Engineer: The target is a YdhG-like domain-containing protein: MEKNTPKMQFKNTDEYISSFPENVQNILNKLRDIIRESAPDAEEAISYGMPTFKLNGNLVHFAAYKNHIGFYPTPSGITAFEKELFSYKQSKGAVQFPIDKPIPFDIVKQIVEFRVKENKAKAGTKRTSTKVKSNYI

The starting minibinder is: NEFDDLVINIYIMLKELKNANFKNEEDIEEAMDILEARIAEALYDSGDDDDDDDSSSSSSSDRSARKALLLAIYKIMREIARRQYRRLRRRRRQ

In silico complex, binder last:
Amino acid sequence: MEKNTPKMQFKNTDEYISSFPENVQNILNKLRDIIRESAPDAEEAISYGMPTFKLNGNLVHFAAYKNHIGFYPTPSGITAFEKELFSYKQSKGAVQFPIDKPIPFDIVKQIVEFRVKENKAKAGTKRTSTKVKSNYI
Amino acid sequence: NEFDDLVINIYIMLKELKNANFKNEEDIEEAMDILEARIAEALYDSGDDDDDDDSSSSSSSDRSARKALLLAIYKIMREIARRQYRRLRRRRRQ
Repeated sequence: MEKNTPKMQFKNTDEYISSFPENVQNILNKLRDIIRESAPDAEEAISYGMPTFKLNGNLVHFAAYKNHIGFYPTPSGITAFEKELFSYKQSKGAVQFPIDKPIPFDIVKQIVEFRVKENKAKAGTKRTSTKVKSNYI
Repeated sequence: NEFDDLVINIYIMLKELKNANFKNEEDIEEAMDILEARIAEALYDSGDDDDDDDSSSSSSSDRSARKALLLAIYKIMREIARRQYRRLRRRRRQ
């Protein structure tokens, strides 16, 4: 399947990041490092043409575009940090960080930590009954 | 050329959505949310000028064509998702 894919299909995150200019690579590598630090047990993959971290399901995705970084922490990650993300362009499951401005890596770290807790609580709910709701509040 | 890369990216996402064997409805919803976010970003970038109905410019005509294409892609995405919901429900019944 990948052998027949369009030009922008990537096998892994390293290949994806290497396809961009050096300044964008630096941003993407730092983003990847922040996520790795916050989710050391997560697997890395390419899904939807983007770098993806998985920990008991999808955790977060990210991608680089011409003028911004797209960060995709799922709708719950956006909703939980609505106040911190207010000044950024966003949609239901995505937020845009302009490349020409400082990337809010401290907020990214907090979102990933929240998503890790959320995914772990969901897995723990299958073994014990109630923790998922307390993690959202 | 950035638009062409964007369309290729969305095409990959649609293909992945079409071919996936989702285990639950929540995974379909997550895939839809990602695709919707990606299409919304593309629509927003396409309307980068302050007025996208400037009829005297070929750039304005190109932006309108891009928006029409992305909206058509969005409709295709919704149809693929609808088929995935039906496929999931059939598997659960068996």

Analyst: All structures and outcomes here are computed predictions, and real binding may differ.

Engineer: The first trial is I34->V + Y44->W in binder helix 2. I34 rests against target Y48 and H61, and Y44 against target K89. Would the variant bind weaker or stronger than the start?

Analyst: Probably neither; the prediction is roughly equal. The smaller V34 keeps only H61, while W44 meets target Q90 and Q96. The start remains the template, the best design so far.

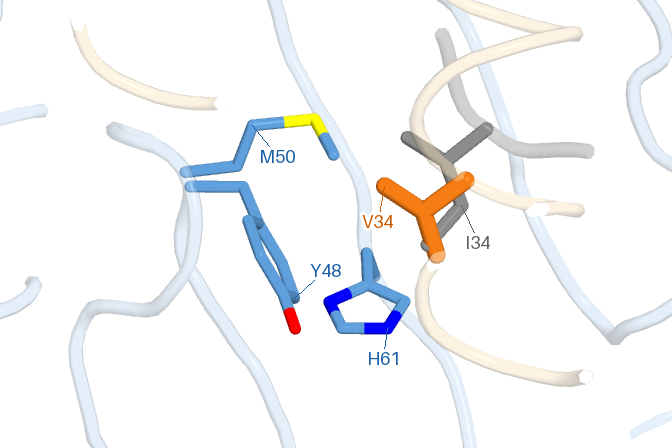
I34->V, with the old side chain gray, the new one orange, and target Y48, M50 and H61 blue. Only one of the repeated predictions is pictured each time, with dashes for its possible hydrogen bonds; only those that persist from model to model count as bonds in the text.

Engineer: In helix 2, E30 grazes target N58. Is the effect of E30->D on affinity positive, negative or null?

Analyst: Positive, as predicted, and the swap enters the template. D30 keeps the charge on a shorter side chain and brushes target T74, too faint a contact to explain the gain.

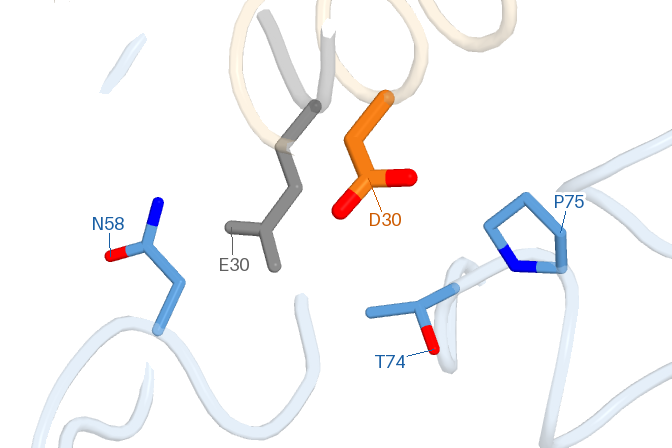
E30->D beside target N58, T74 and P75.

Engineer: Categorise D33->M + E41->L in helix 2. D33 lies against target K92, and E41 skims target Y65 and H68.

Analyst: Affinity-reducing in the prediction, so neither is kept. The binder shifts, with M33 on target P75 and L41 on target Y65 and Q96. Replacing acids with hydrophobic residues may sacrifice polar interactions, but either swap could be responsible.

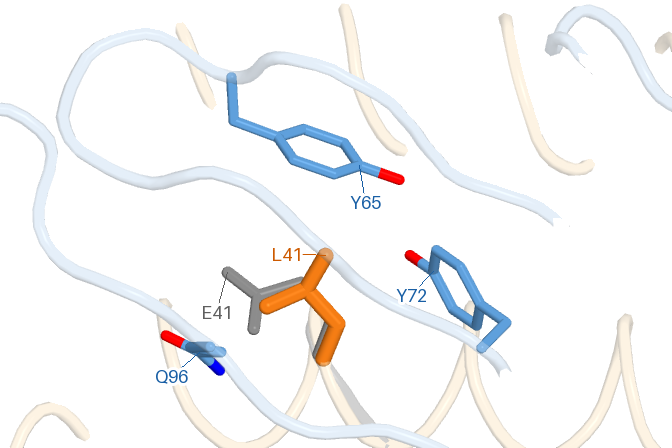
E41->L with target Y65, Y72 and Q96, the old binder overlaid on the new pose.

Engineer: A31 in helix 2 just reaches target Y48. Would A31->L bind weaker or stronger than the template?

Analyst: Roughly equal is the expectation, so A31 stays. Leucine packs against Y48, but binder R38 loses its hydrogen bond to that residue's backbone. Gains and losses may cancel.

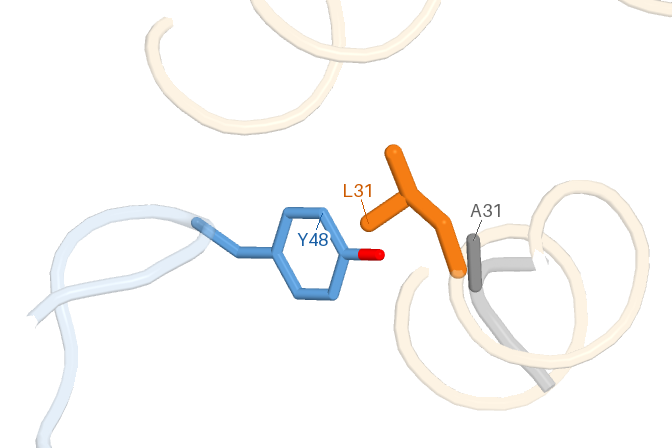
A31->L next to target Y48.

Engineer: What about D33->M alone, replacing the acid against target K92: positive, negative or null?

Analyst: Negative for predicted affinity, so D33 stays. Methionine again sits on target P75 and the binder moves. This swap suffices to do harm, plausibly because the lysine favors a negatively charged neighbor.

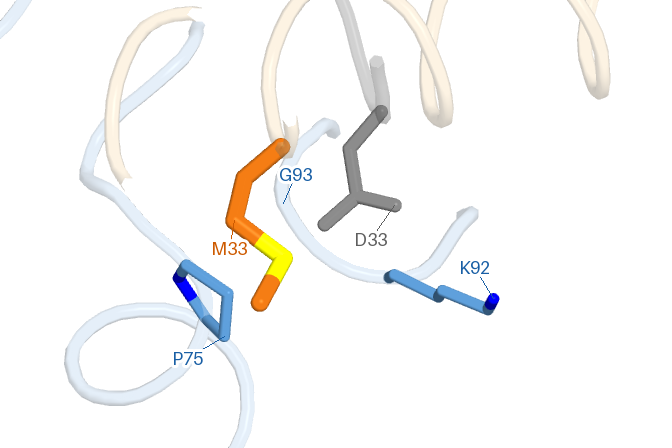
D33->M with target P75, K92 and G93.

Engineer: Categorise I12->Y + D51->W. I12 in helix 1 contacts target M8, while D51, in a loop, has no stable partner on the target.

Analyst: Strongly affinity-enhancing, as modelled, and both join the template. Y12 lies on target Q9, and the binder resettles, adding contacts from E16 to target S47, D30 to target P75 and I34 to target T74. W51 makes no lasting contact, so the tyrosine ring may drive the new fit, though neither swap is isolated.

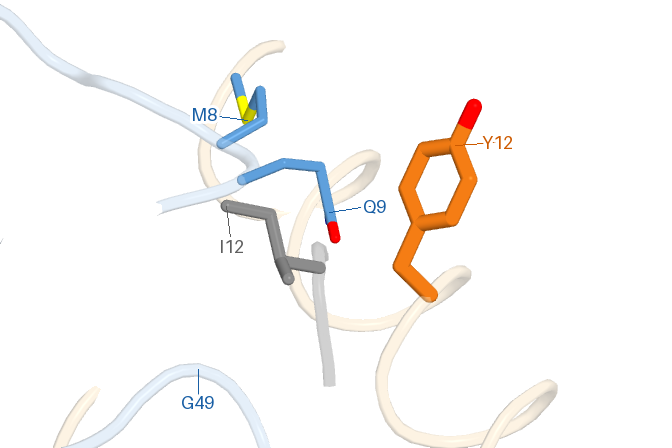
I12->Y near target M8, Q9 and G49.

Engineer: Next is E2->D + E41->D. Binder E2 in helix 1 has no regular contact. E41 now packs against target Y65, H68, Y72 and Q96, hydrogen-bonding to H68 and Y72. Weaker or stronger?

Analyst: Much weaker, by prediction, and the template stands. D2 grazes target K66. D41 hydrogen-bonds to H68, Y72 and Q96 but loses Y65. Glutamate's extra reach may matter, although this pair cannot establish that.

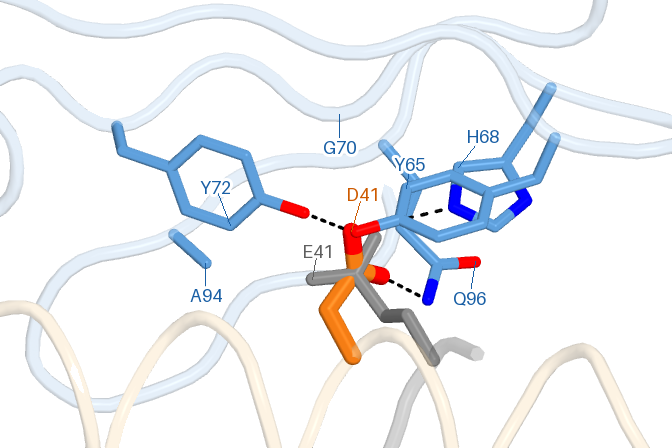
E41->D among target Y65, H68, Y72 and Q96.

Engineer: I34 now sits against target H61, Y72 and T74. Is I34->L positive, negative or null?

Analyst: Strongly negative in the model, so I34 stays. Leucine keeps H61 and Y72 but trades T74 for target Y48 and M50. The binder moves, breaking its E26 salt bridge to target K122. Valine, tolerated in an earlier pair, branches near the backbone as isoleucine does, so that shape may be what fits.

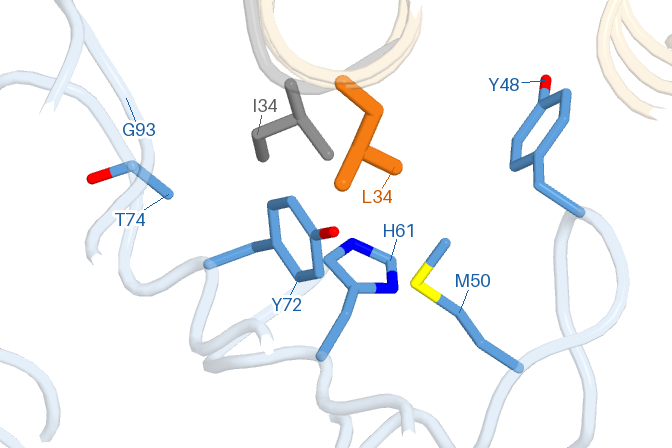
I34->L among target Y48, M50, H61, Y72 and T74.

Engineer: Categorise L17->V + Y44->V. L17 in helix 1 lightly touches target Y48, and Y44 now has no consistent contact.

Analyst: Predicted to be sharply affinity-reducing, so both are dropped. Neither valine engages the target, and the repositioned binder loses contacts with target Q9, S47 and P75. The longer leucine might support the template's fit, but the cause is unresolved.

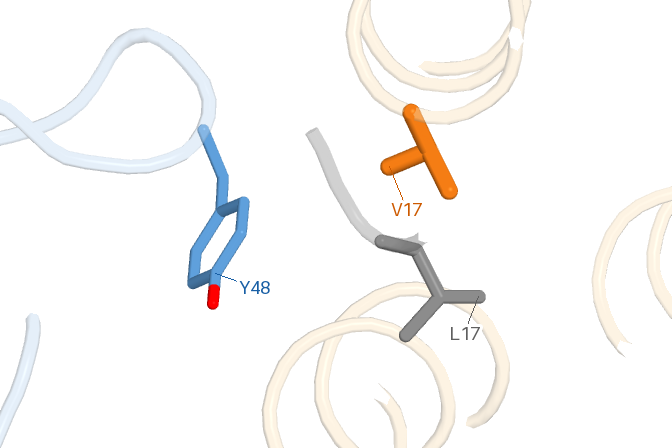
L17->V near target Y48.

Engineer: Would L6->Q + A68->R bind weaker or stronger? Neither L6 in helix 1 nor A68 in helix 3 holds a target contact.

Analyst: Far weaker is the prediction, and neither is kept. The new residues also stay off the target, yet the binder shifts. Their contacts don't explain this; polar side chains might disturb packing between the binder's own helices.

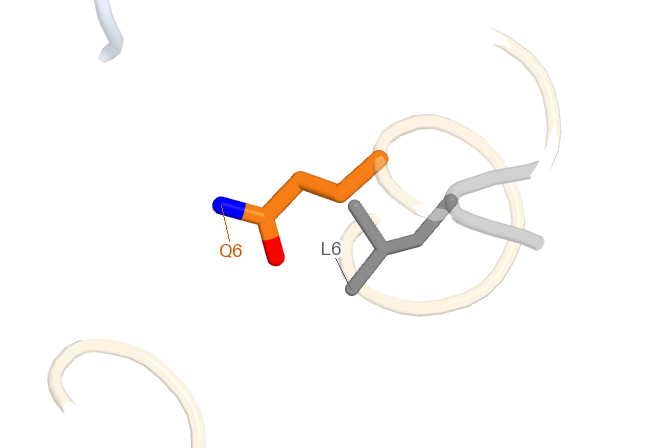
L6->Q, with the old binder overlaid on the new pose.

Engineer: In D5->E + A37->G, D5 in helix 1 has no firm contact, while A37 in helix 2 skims target Y72, S91 and A94. Positive, negative or null?

Analyst: The computed effect is large and negative, leaving the template unchanged. E5 finds no partner, G37 brushes only S91 and A94, and the binder moves. Glycine removes a methyl group and tends to loosen helices, either of which could contribute.

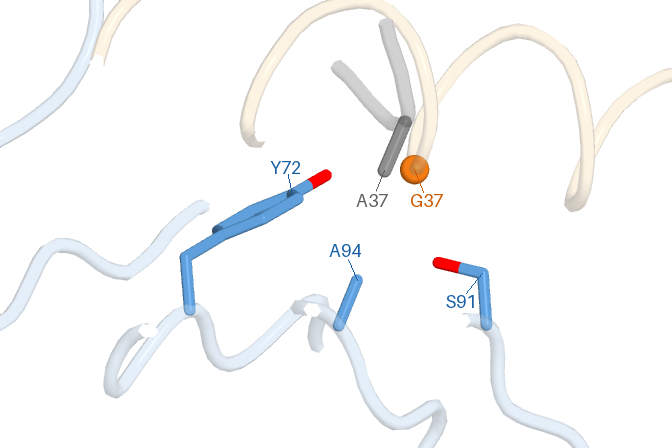
A37->G facing target Y72, S91 and A94.

Engineer: Categorise E41->L + R92->K. E41 hydrogen-bonds to target H68 and Y72, while binder R92 in helix 3 has no persistent contact.

Analyst: Heavily affinity-reducing, as modelled, so neither carries forward. L41 touches target Q90 and Q96 in an altered pose, and the new lysine stays unengaged. Leucine's side chain cannot make those hydrogen bonds, the likeliest explanation, though the swap isn't isolated.

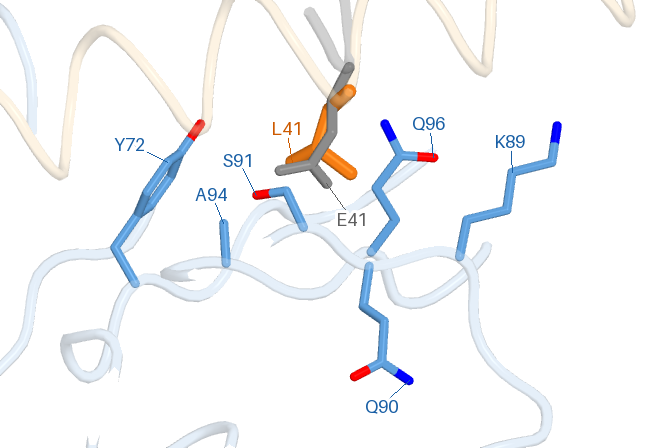
E41->L with target Y72, Q90 and Q96, the old binder overlaid on the new pose.

Engineer: Would E2->D alone, at that unengaged helix 1 position, bind weaker or stronger?

Analyst: Probably neither; predicted affinity is similar, and E2 stays. D2 makes no lasting contact either. That points to E41->D as the source of the earlier pair's loss.

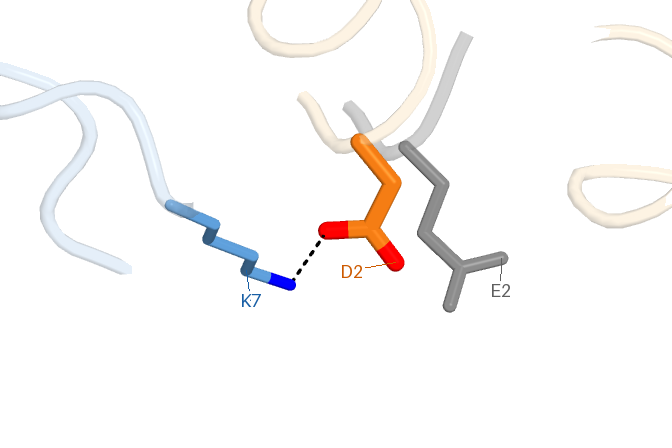
Binder E2->D near target K7.

Engineer: And D5->E alone, where the aspartate has no target partner: positive, negative or null?

Analyst: Null in the prediction, so the template holds. E5 merely grazes target K7. This implicates A37->G in the loss when the two came together.

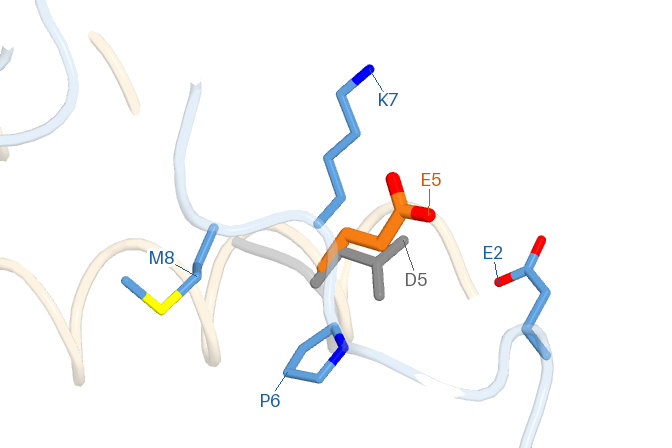
D5->E with target E2, P6, K7 and M8.

Engineer: Categorise Y44->V alone, replacing a helix 2 ring with no stable hold on the target.

Analyst: Affinity-neutral, as computed, and Y44 stays. Valine is also unengaged, and a new salt bridge from binder D52 to target K89 brings no clear benefit. L17->V therefore probably caused the earlier drop, despite leucine's faint contact.

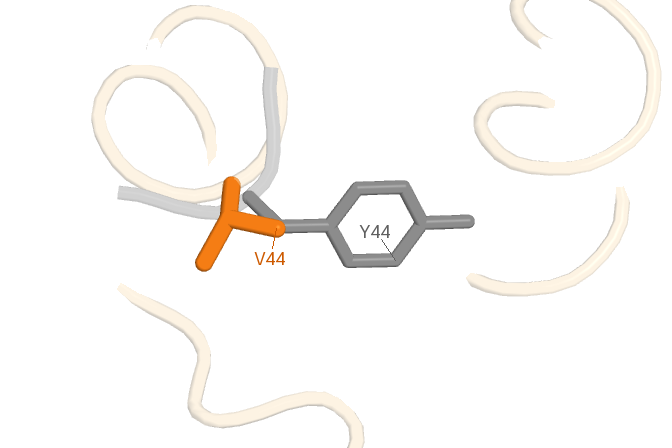
Y44->V on the binder.

Engineer: Neither I8 in helix 1 nor R92 in helix 3 keeps a target contact. Would I8->Y + R92->L bind weaker or stronger?

Analyst: Much weaker, the model suggests, so both are discarded. Y8 reaches target T5, P6 and M8, while L92 stays off the target. The binder shifts, separating its D30 from target P75 and its I34 from target T74. The bulky ring may gain peripheral contacts at the expense of central ones.

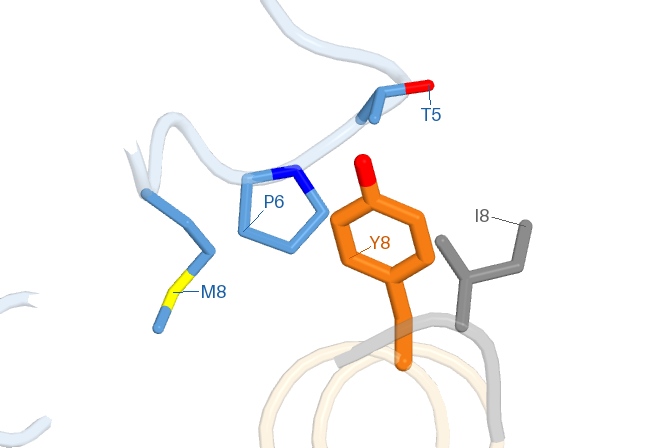
I8->Y with target T5, P6 and M8, the old binder overlaid on the new pose.

Engineer: In helix 2, E26 forms a salt bridge with target K122, and E29 has no steady partner. Is E26->A + E29->K positive, negative or null?

Analyst: Strongly negative for predicted affinity, so the template stands. Neither new residue holds the target, and the pose changes. Losing the salt bridge is a plausible cause, though adding positive charge near a lysine-rich site could also hurt.

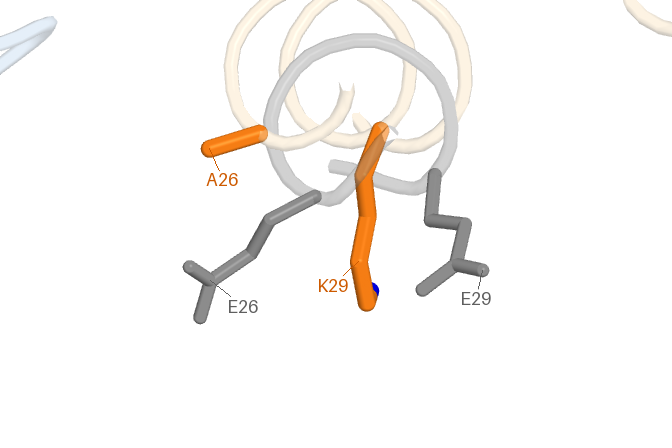
E26->A + E29->K, with the old binder overlaid on the new pose.

Engineer: Which design is best overall?

Analyst: The one carrying I12->Y + E30->D + D51->W, predicted to bind far better than the start, with a confidently modelled interface: NEFDDLVINIYYMLKELKNANFKNEEDIEDAMDILEARIAEALYDSGDDDWDDDSSSSSSSDRSARKALLLAIYKIMREIARRQYRRLRRRRRQ

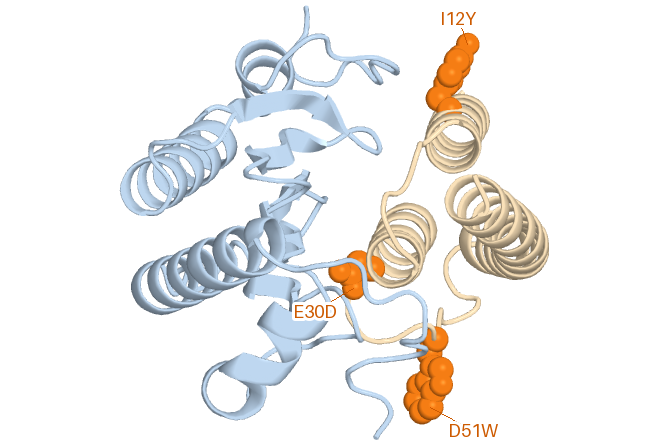
The final complex, with the target pale blue, the binder pale orange and the changed side chains as orange spheres.

Engineer: What does this target want from a binder?

Analyst: The predictions favor two helices that combine hydrophobic packing with well-placed acids. On binder helix 2, that means isoleucine at 34 against target H61, Y72 and T74, leucine at 35 on target Y48, and arginine at 38 hydrogen-bonding to target Y65 and the backbone of Y48 and G49. Glutamate suits 41, bonding to target H68 and Y72. Acids at 26 and 33 face target K122 and K92, and the short aspartate at 30 rests on target P75.

On helix 1, the favored design sets M13 and E16 against target Y48, and Y12 against target Q9, though Y12 shares its credit with W51. The predictions argue against removing the interface acids, shortening E41 or putting leucine at 34, and probably against glycine at 37 or valine at 17. They favor preserving this overall fit over adding contacts that displace it.